The target is ribosome-binding factor A from Rhodospirillales.

Target sequence: MKTQAAGPSQRQLRVAEEVRHALSSVFLRGEFRDPVLVGARITVTEVRASPDLKHMTAFVSGLGRDVPPEQFAALKRAGAFFRTEVAKAVKLRVAPDIHFQADTALEYAMKMNEVFARPEVARDIAPVVKTED

Starting nanobody, numbered sequentially along the chain: QVQLQESGGGLVQAGGSLRLSCAASGNITSSYILGWYRQAPGKEREFVAGIKGGITDYADSVKGRFTISRDNAKNTVYLQMNSLKPEDTAVYYCAAFDQDIWFFYWGQGTQVTVSS

A model of the two together, with the target as the first chain:
């Protein structure tokens, strides 16, 4: 049986943390054109990078824990802006697409990924999920 | 963009059976895990069953009673629920999880009510 990496590579983890930092700075500054986002209190709890580093999913919470649907819609509309801001802060070969999801989904995601990513204990030896340098 | 629509919920007596369906639209690739979660009033949403590439898994509370299956041609996931108990009463949500980008898509949910 081929060994499949269950978890992210060290490069995915490092890049994801750099992106989390960049996105957190953007939200702290609060300099959005969309008035829906100007008044929003959005916290980036975690970022997960795809194996090819072309996609970053930011798990977010808001004031009182939940981010309203209209704020998620505004985040999606501002995708090009977030892509640009991340590209300024994190040097990557290709600027990644930024996706936003409620941080309550993180626990569901970890559970799903754990169940269907076996055997994860050998993830650093021979990953089937292709990890780029 | 993935969209999910559940159907097949309803009222059933304990010991009975129901079959839930989830029609998926959009680009569902081999990186996706499809599954079912449920949420009873006042409780957290919990995992029920999942399927990826013929591999299935179940919550302990439903093992042996529930069966998940997928019809790839119809892009549809099923949950066969047998030997239903009142504690199975919940809103059942179809879920699609893209493992490559770590993103969940959810359906609107379908109510299952099991009377004693």
């Amino acid at each position: 049986m081929k060994t499949q990496a269950a978890g992210p590579s060290q490069r995915q983890l490092r890049v994801a943390e750099e992106v989390r930092h960049a996105l957190s700075s953007v939200f702290l500054r609060g300099e959005f054109r969309d008035p829906v986002l100007v008044g929003a209190r959005i916290t980036v709890t975690e970022v997960r990078a795809s194996p090819d580093l072309k996609h970053m999913t930011a798990f977010v919470s808001g004031l009182g824990r939940d981010v309203p649907p209209e704020q998620f819609a505004a985040l999606k509309r501002a995708g090009a802006f977030f892509r640009t801001e991340v590209a300024k802060a994190v040097k990557l070969r290709v600027a990644p697409d930024i996706h936003f999801q409620a941080d309550t989904a993180l626990e569901y995601a970890m559970k799903m990924n754990e169940v269907f990513a076996r055997p994860e204990v050998a993830r650093d030896i021979a990953p089937v999920v292709k990890t780029e340098d | 963009q993935v969209q999910l629509q559940e159907s097949g919920g309803g009222l059933v007596q304990a010991g009975g059976s129901l079959r839930l369906s989830c029609a998926a639209s959009g680009n569902i690739t081999s990186s996706y895990i499809l599954g079912w979660y449920r949420q009873a009033p006042g409780k957290e949403r919990e995992f029920v069953a999942g399927i990826k590439g013929g591999i299935t898994d179940y919550a302990d509370s439903v093992k042996g009673r529930f069966t998940i299956s997928r019809d790839n041609a119809k892009n549809t996931v099923y949950l066969q629920m047998n030997s239903l108990k009142p504690e199975d009463t919940a809103v059942y949500y179809c879920a699609a999880f893209d493992q490559d980008i770590w993103f969940f898509y959810w359906g609107q949910g379908t109510q299952v009510t099991v009377s004693s």

The structures and effects described here come from a structural model and are unverified predictions, not measurements.

## Variant 1: F104Q

In the binder's CDR3, F104 lies against target Y108, A109 and M112, and its backbone hydrogen-bonds to target Q101. Would F104Q be considered an affinity-maturing change?

No, it erodes predicted affinity, so the starting design remains the reference. Glutamine keeps the backbone bond but loses all three packing contacts, and binder F97 leaves target M112. This largely nonpolar patch probably needs a hydrophobic partner.

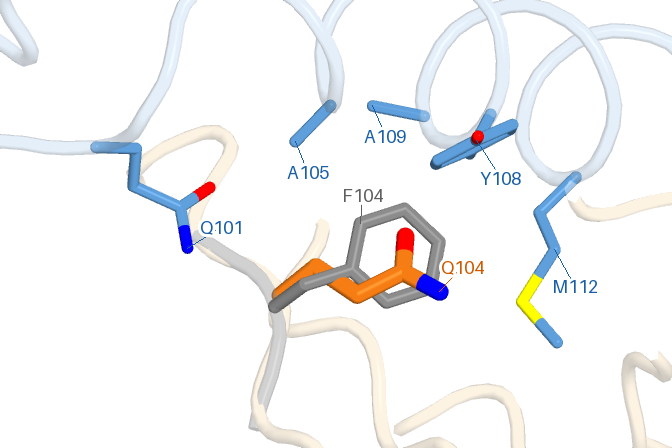
F104Q near target Q101, Y108, A109 and M112, with the old side chain gray, the new one orange and target residues blue. These views use one predicted model apiece and draw its polar contacts as dashes; a bond that most other predictions lack is treated as absent in the text.

## Variant 2: F104D

Suppose someone claims that replacing the same ring with aspartate, F104D, makes a better binder than the reference. Do you agree?

The prediction disagrees: it binds worse. Only the backbone bond survives, and binder F47 loses target M112. A short, charged side chain is likely a poor cover for this patch.

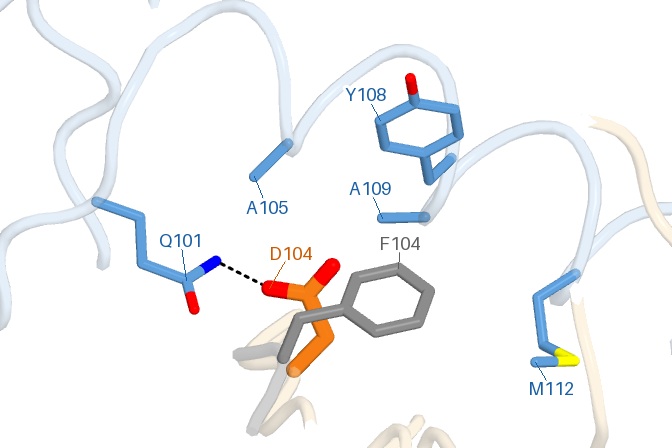
F104D with target Q101, Y108, A109 and M112.

## Variant 3: I33V

Binder I33, in CDR1, rests on target M112 and F116. In your opinion, does I33V push affinity up or down?

Neither, the model suggests, and I33 stays. Valine is one carbon smaller but similarly branched, and it reaches both residues.

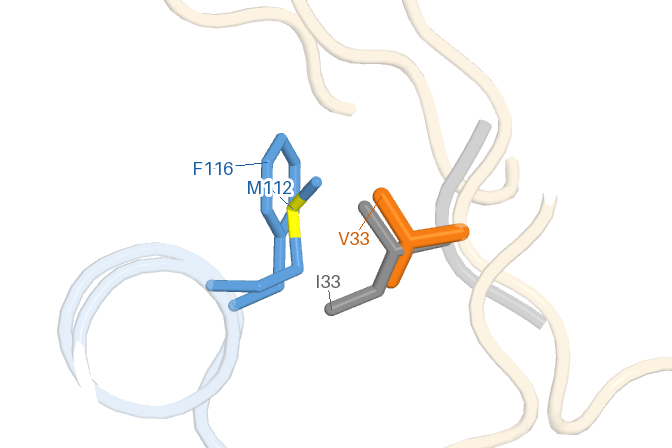
I33V beside target M112 and F116.

## Variant 4: F104N

F104N puts a small amide in place of the binder ring that covers target Y108, A109 and M112. Which direction does binding move?

Downward, as modelled. Asparagine keeps the backbone bond, leans on target Q101 and hydrogen-bonds to the backbone of target A105. These additions apparently cannot repay the lost hydrophobic packing.

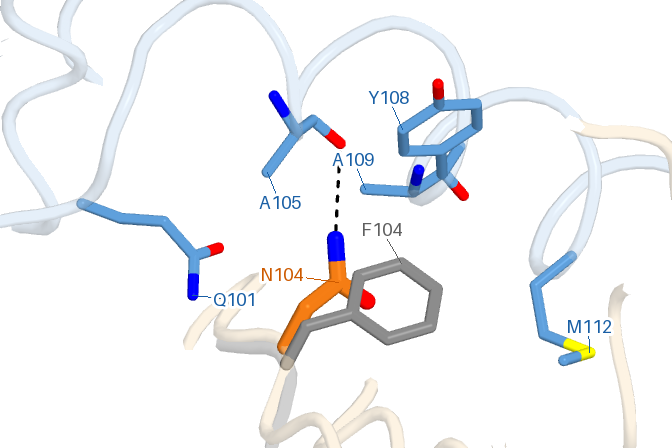
F104N with target Q101, A105, Y108 and M112.

## Variant 5: I55R

In CDR2, binder I55 touches target F116. What's the binding verdict on I55R?

Favorable: predicted binding is stronger, and this variant becomes the reference. Arginine still meets F116 and adds hydrogen bonds to the backbone of target V115 and F116. Those bonds may contribute, or this spot at the helix end may simply suit a polar residue.

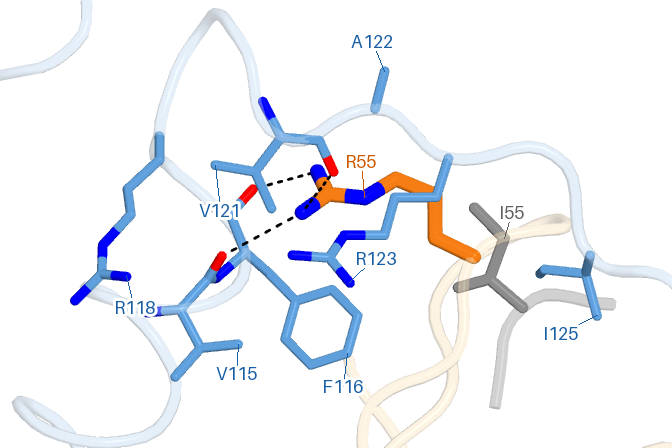
I55R near target V115, F116 and R118.

## Variant 6: I33M

I33M places a flexible, unbranched side chain where the binder's isoleucine meets target M112 and F116. Does it mature affinity?

No, computed affinity falls. Methionine keeps both contacts and adds target N113, so lost contact is not the explanation. Holding a flexible chain in place may cost more than it returns.

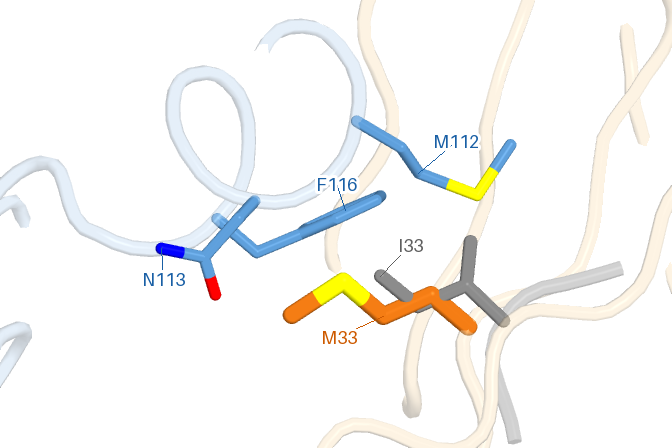
I33M with target M112, N113 and F116.

## Variant 7: F97L

In the reference, CDR3 residue F97 sits against target A109, M112 and N113. Would you agree that F97L binds better?

The model rates it about equal, so F97 is kept. Leucine touches the same three residues, while binder R55 gains a bond to the backbone of target R118. An aromatic ring seems optional here.

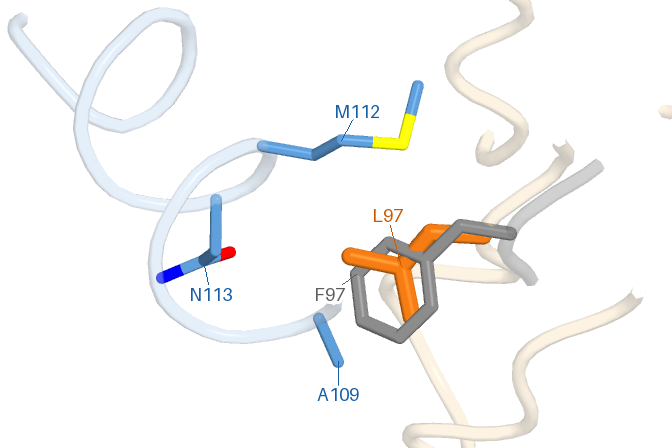
F97L against target A109, M112 and N113.

## Variant 8: I33V

I33V again trims the binder side chain resting on target M112 and F116, now with R55 present. Do you think affinity goes up or down?

Down, in this prediction. Valine retains both contacts. Elsewhere, binder Q99 bonds to the backbone of target F116, binder D100 forms a salt bridge with target R118, and binder F47 loses target K111. These shifts do not clearly explain the decline, but they accompany a useful lesson: a substitution tolerated in one background can be costly in another.

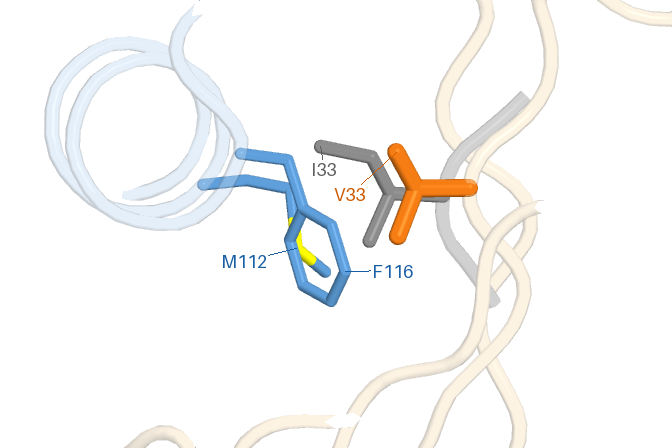
I33V with target M112 and F116.

## Variant 9: G35W

Binder G35, in CDR1, only grazes target M112. Which way does binding move with G35W?

Sharply downward, by the model's estimate. Tryptophan packs against M112, and binder R55 bonds to the backbone of target R118. However, binder framework residue Y37 loses its packing with target Y108 and M112 and its hydrogen bond to the Y108 backbone. The bulky ring probably wedges the surfaces apart.

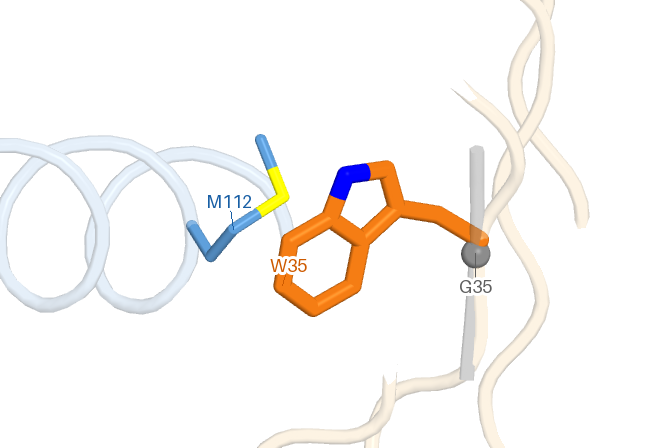
G35W next to target M112.

## Variant 10: K52R

K52, in the binder's CDR2, lies against target F116. What's your verdict on K52R?

Unfavorable: weaker binding is expected. Arginine preserves the charge and the F116 contact, but binder R55 loses its bond to the backbone of target V115, and binder F97 leaves target N113. The broader tip may unsettle nearby contacts.

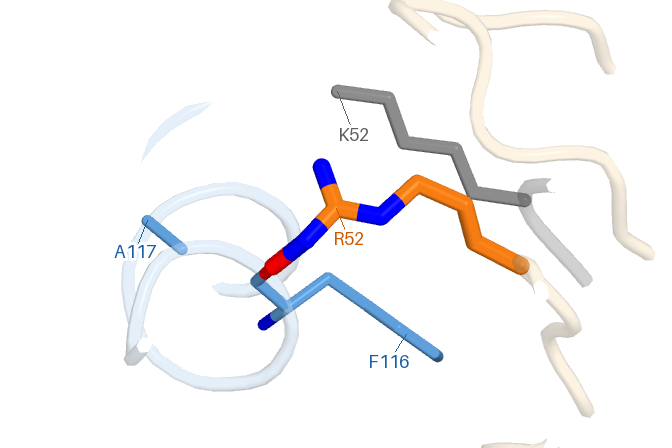
K52R near target F116 and A117.

## Variant 11: R55S

Binder R55 touches target F116 and hydrogen-bonds to the backbone of V115 and F116. Would R55S count as affinity maturation?

No, predicted affinity stays flat, and R55 is retained. Serine touches F116 but makes neither bond, while binder Q99 gains one to that residue's backbone. Either this compensates, or the earlier gain owed more to replacing isoleucine with something polar than to arginine's bonds.

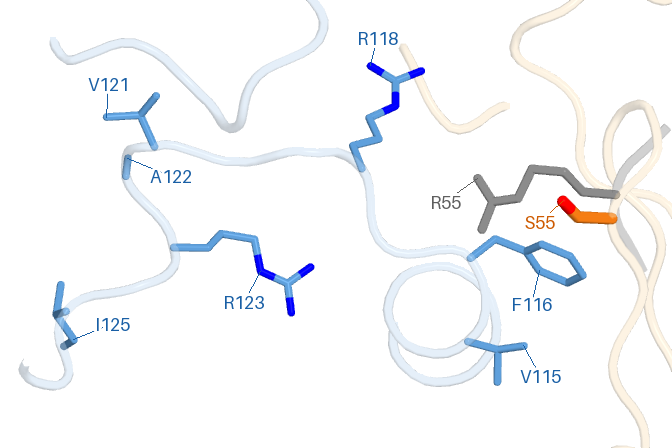
R55S near target V115, F116 and R118.

## Variant 12: I33L

I33L moves the branch point of the binder side chain touching target M112 and F116. Would you accept the claim that it beats the reference?

The model rejects it: binding is far worse. Both contacts persist, and binder D57 comes near the like-charged target D124. That repulsion may contribute, but the contacts hardly explain so large a drop. Isoleucine's exact shape seems to matter.

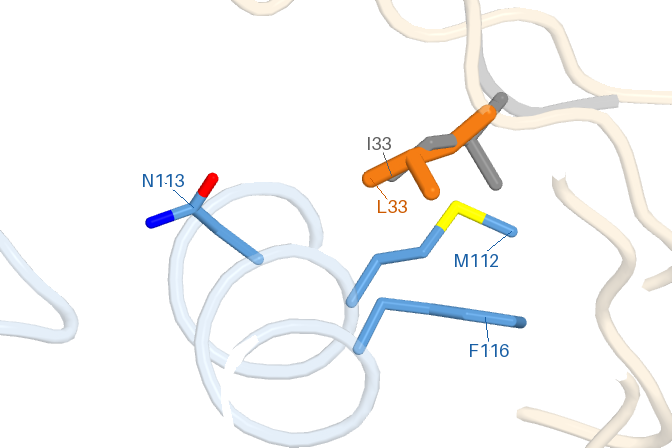
I33L with target M112, N113 and F116.

## Variant 13: G35E

G35E adds an acidic side chain where the binder's glycine just brushes target M112. Would you say it raises or lowers affinity?

It lowers predicted affinity. Glutamate reaches M112, but binder Y37 loses that residue and its bond to the backbone of target Y108, and binder R45 comes off Y108. As with tryptophan, filling this space appears to displace the framework.

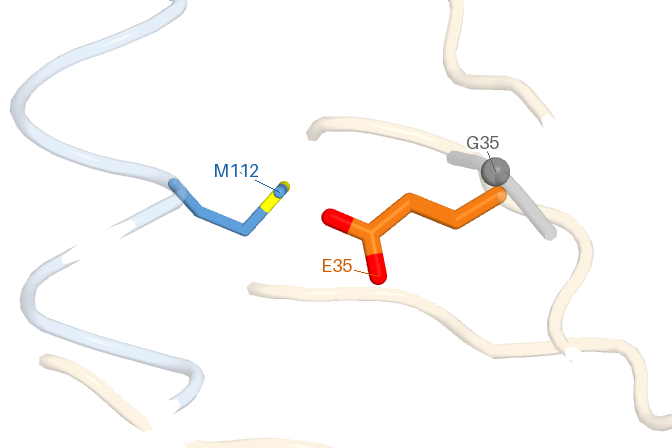
G35E next to target M112.

## Variant 14: F103L

In CDR3, binder F103 rests on target strand residues H99 and Q101. Where does F103L take binding?

Strongly upward in the prediction, making this the new reference. Leucine keeps both contacts. Binder F104 trades target M112 for A105, and binder R55 bonds to the backbone of target R118. The smaller side chain may let the loop settle better, though these modest shifts do not account for so large a gain.

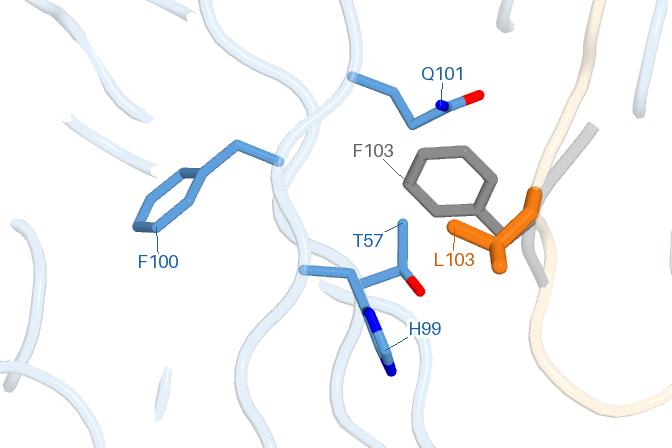
F103L with target T57, H99 and Q101.

## Variant 15: I101Q

Binder I101, also in CDR3, touches target H55 and hydrogen-bonds through its backbone to target T57. What's the verdict on I101Q?

Indifferent: no real change is computed, so I101 stays. Glutamine preserves both interactions, suggesting that the backbone matters more here than a hydrophobic side chain.

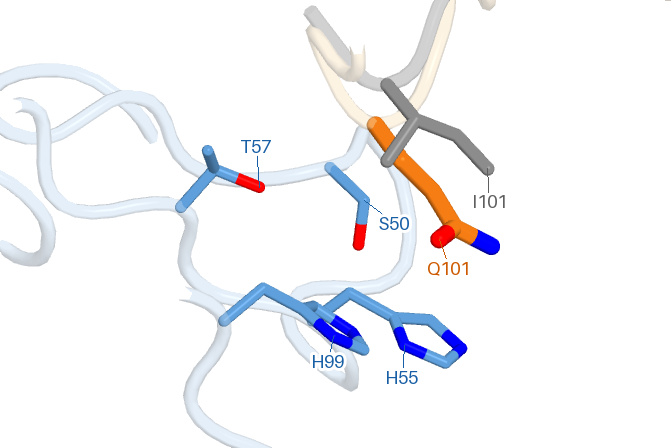
I101Q near target H55, T57 and H99.

## Variant 16: I51L

Binder I51, in CDR2, makes only glancing contact with target F116. Is I51L an affinity-maturing change?

No, modelled affinity is level, and the reference stands. Leucine is equally peripheral. Binder R55 loses its bond to target R118 and binder D57 leaves target F116, apparently at little cost.

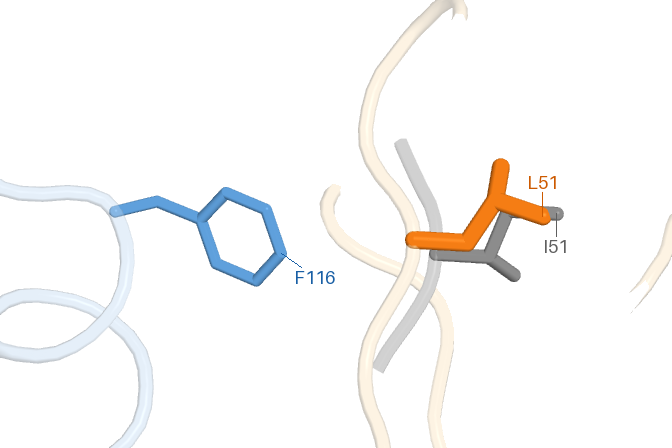
I51L near target F116.

## The final design and its lessons

The best design carries I55R and F103L. It is predicted to bind far better than the start, with a confidently modelled interface.

Final sequence: QVQLQESGGGLVQAGGSLRLSCAASGNITSSYILGWYRQAPGKEREFVAGIKGGRTDYADSVKGRFTISRDNAKNTVYLQMNSLKPEDTAVYYCAAFDQDIWLFYWGQGTQVTVSS

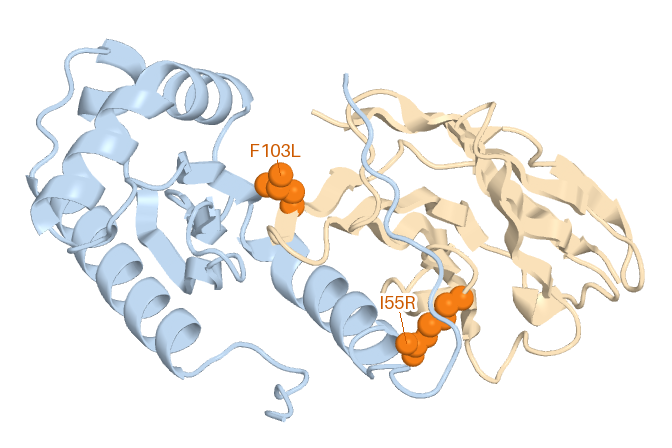
The final complex, with the target pale blue, the binder pale orange and side chains that differ from the start as orange spheres.

The predictions favor hydrophobic cover for the target helix face bearing Y108, A109, M112 and F116. On the binder, that means keeping F104, isoleucine at 33, and phenylalanine or leucine at 97. G35 appears to leave room for framework residues Y37 and R45 to reach the helix. Near its end, lysine is preferred to arginine at binder position 52, and arginine or serine is favored at 55.

Along the target's strands, the predictions favor leucine over phenylalanine at binder position 103, while 101 accepts isoleucine or glutamine. Binder backbone bonds from 101 and 104 hold target T57 and Q101, and binder W102, never varied, spans strands and helix.

The changes to avoid, according to the model, are polar residues at binder position 104, bulk or charge at 35, and reshaping I33, even when the new side chain adds contacts.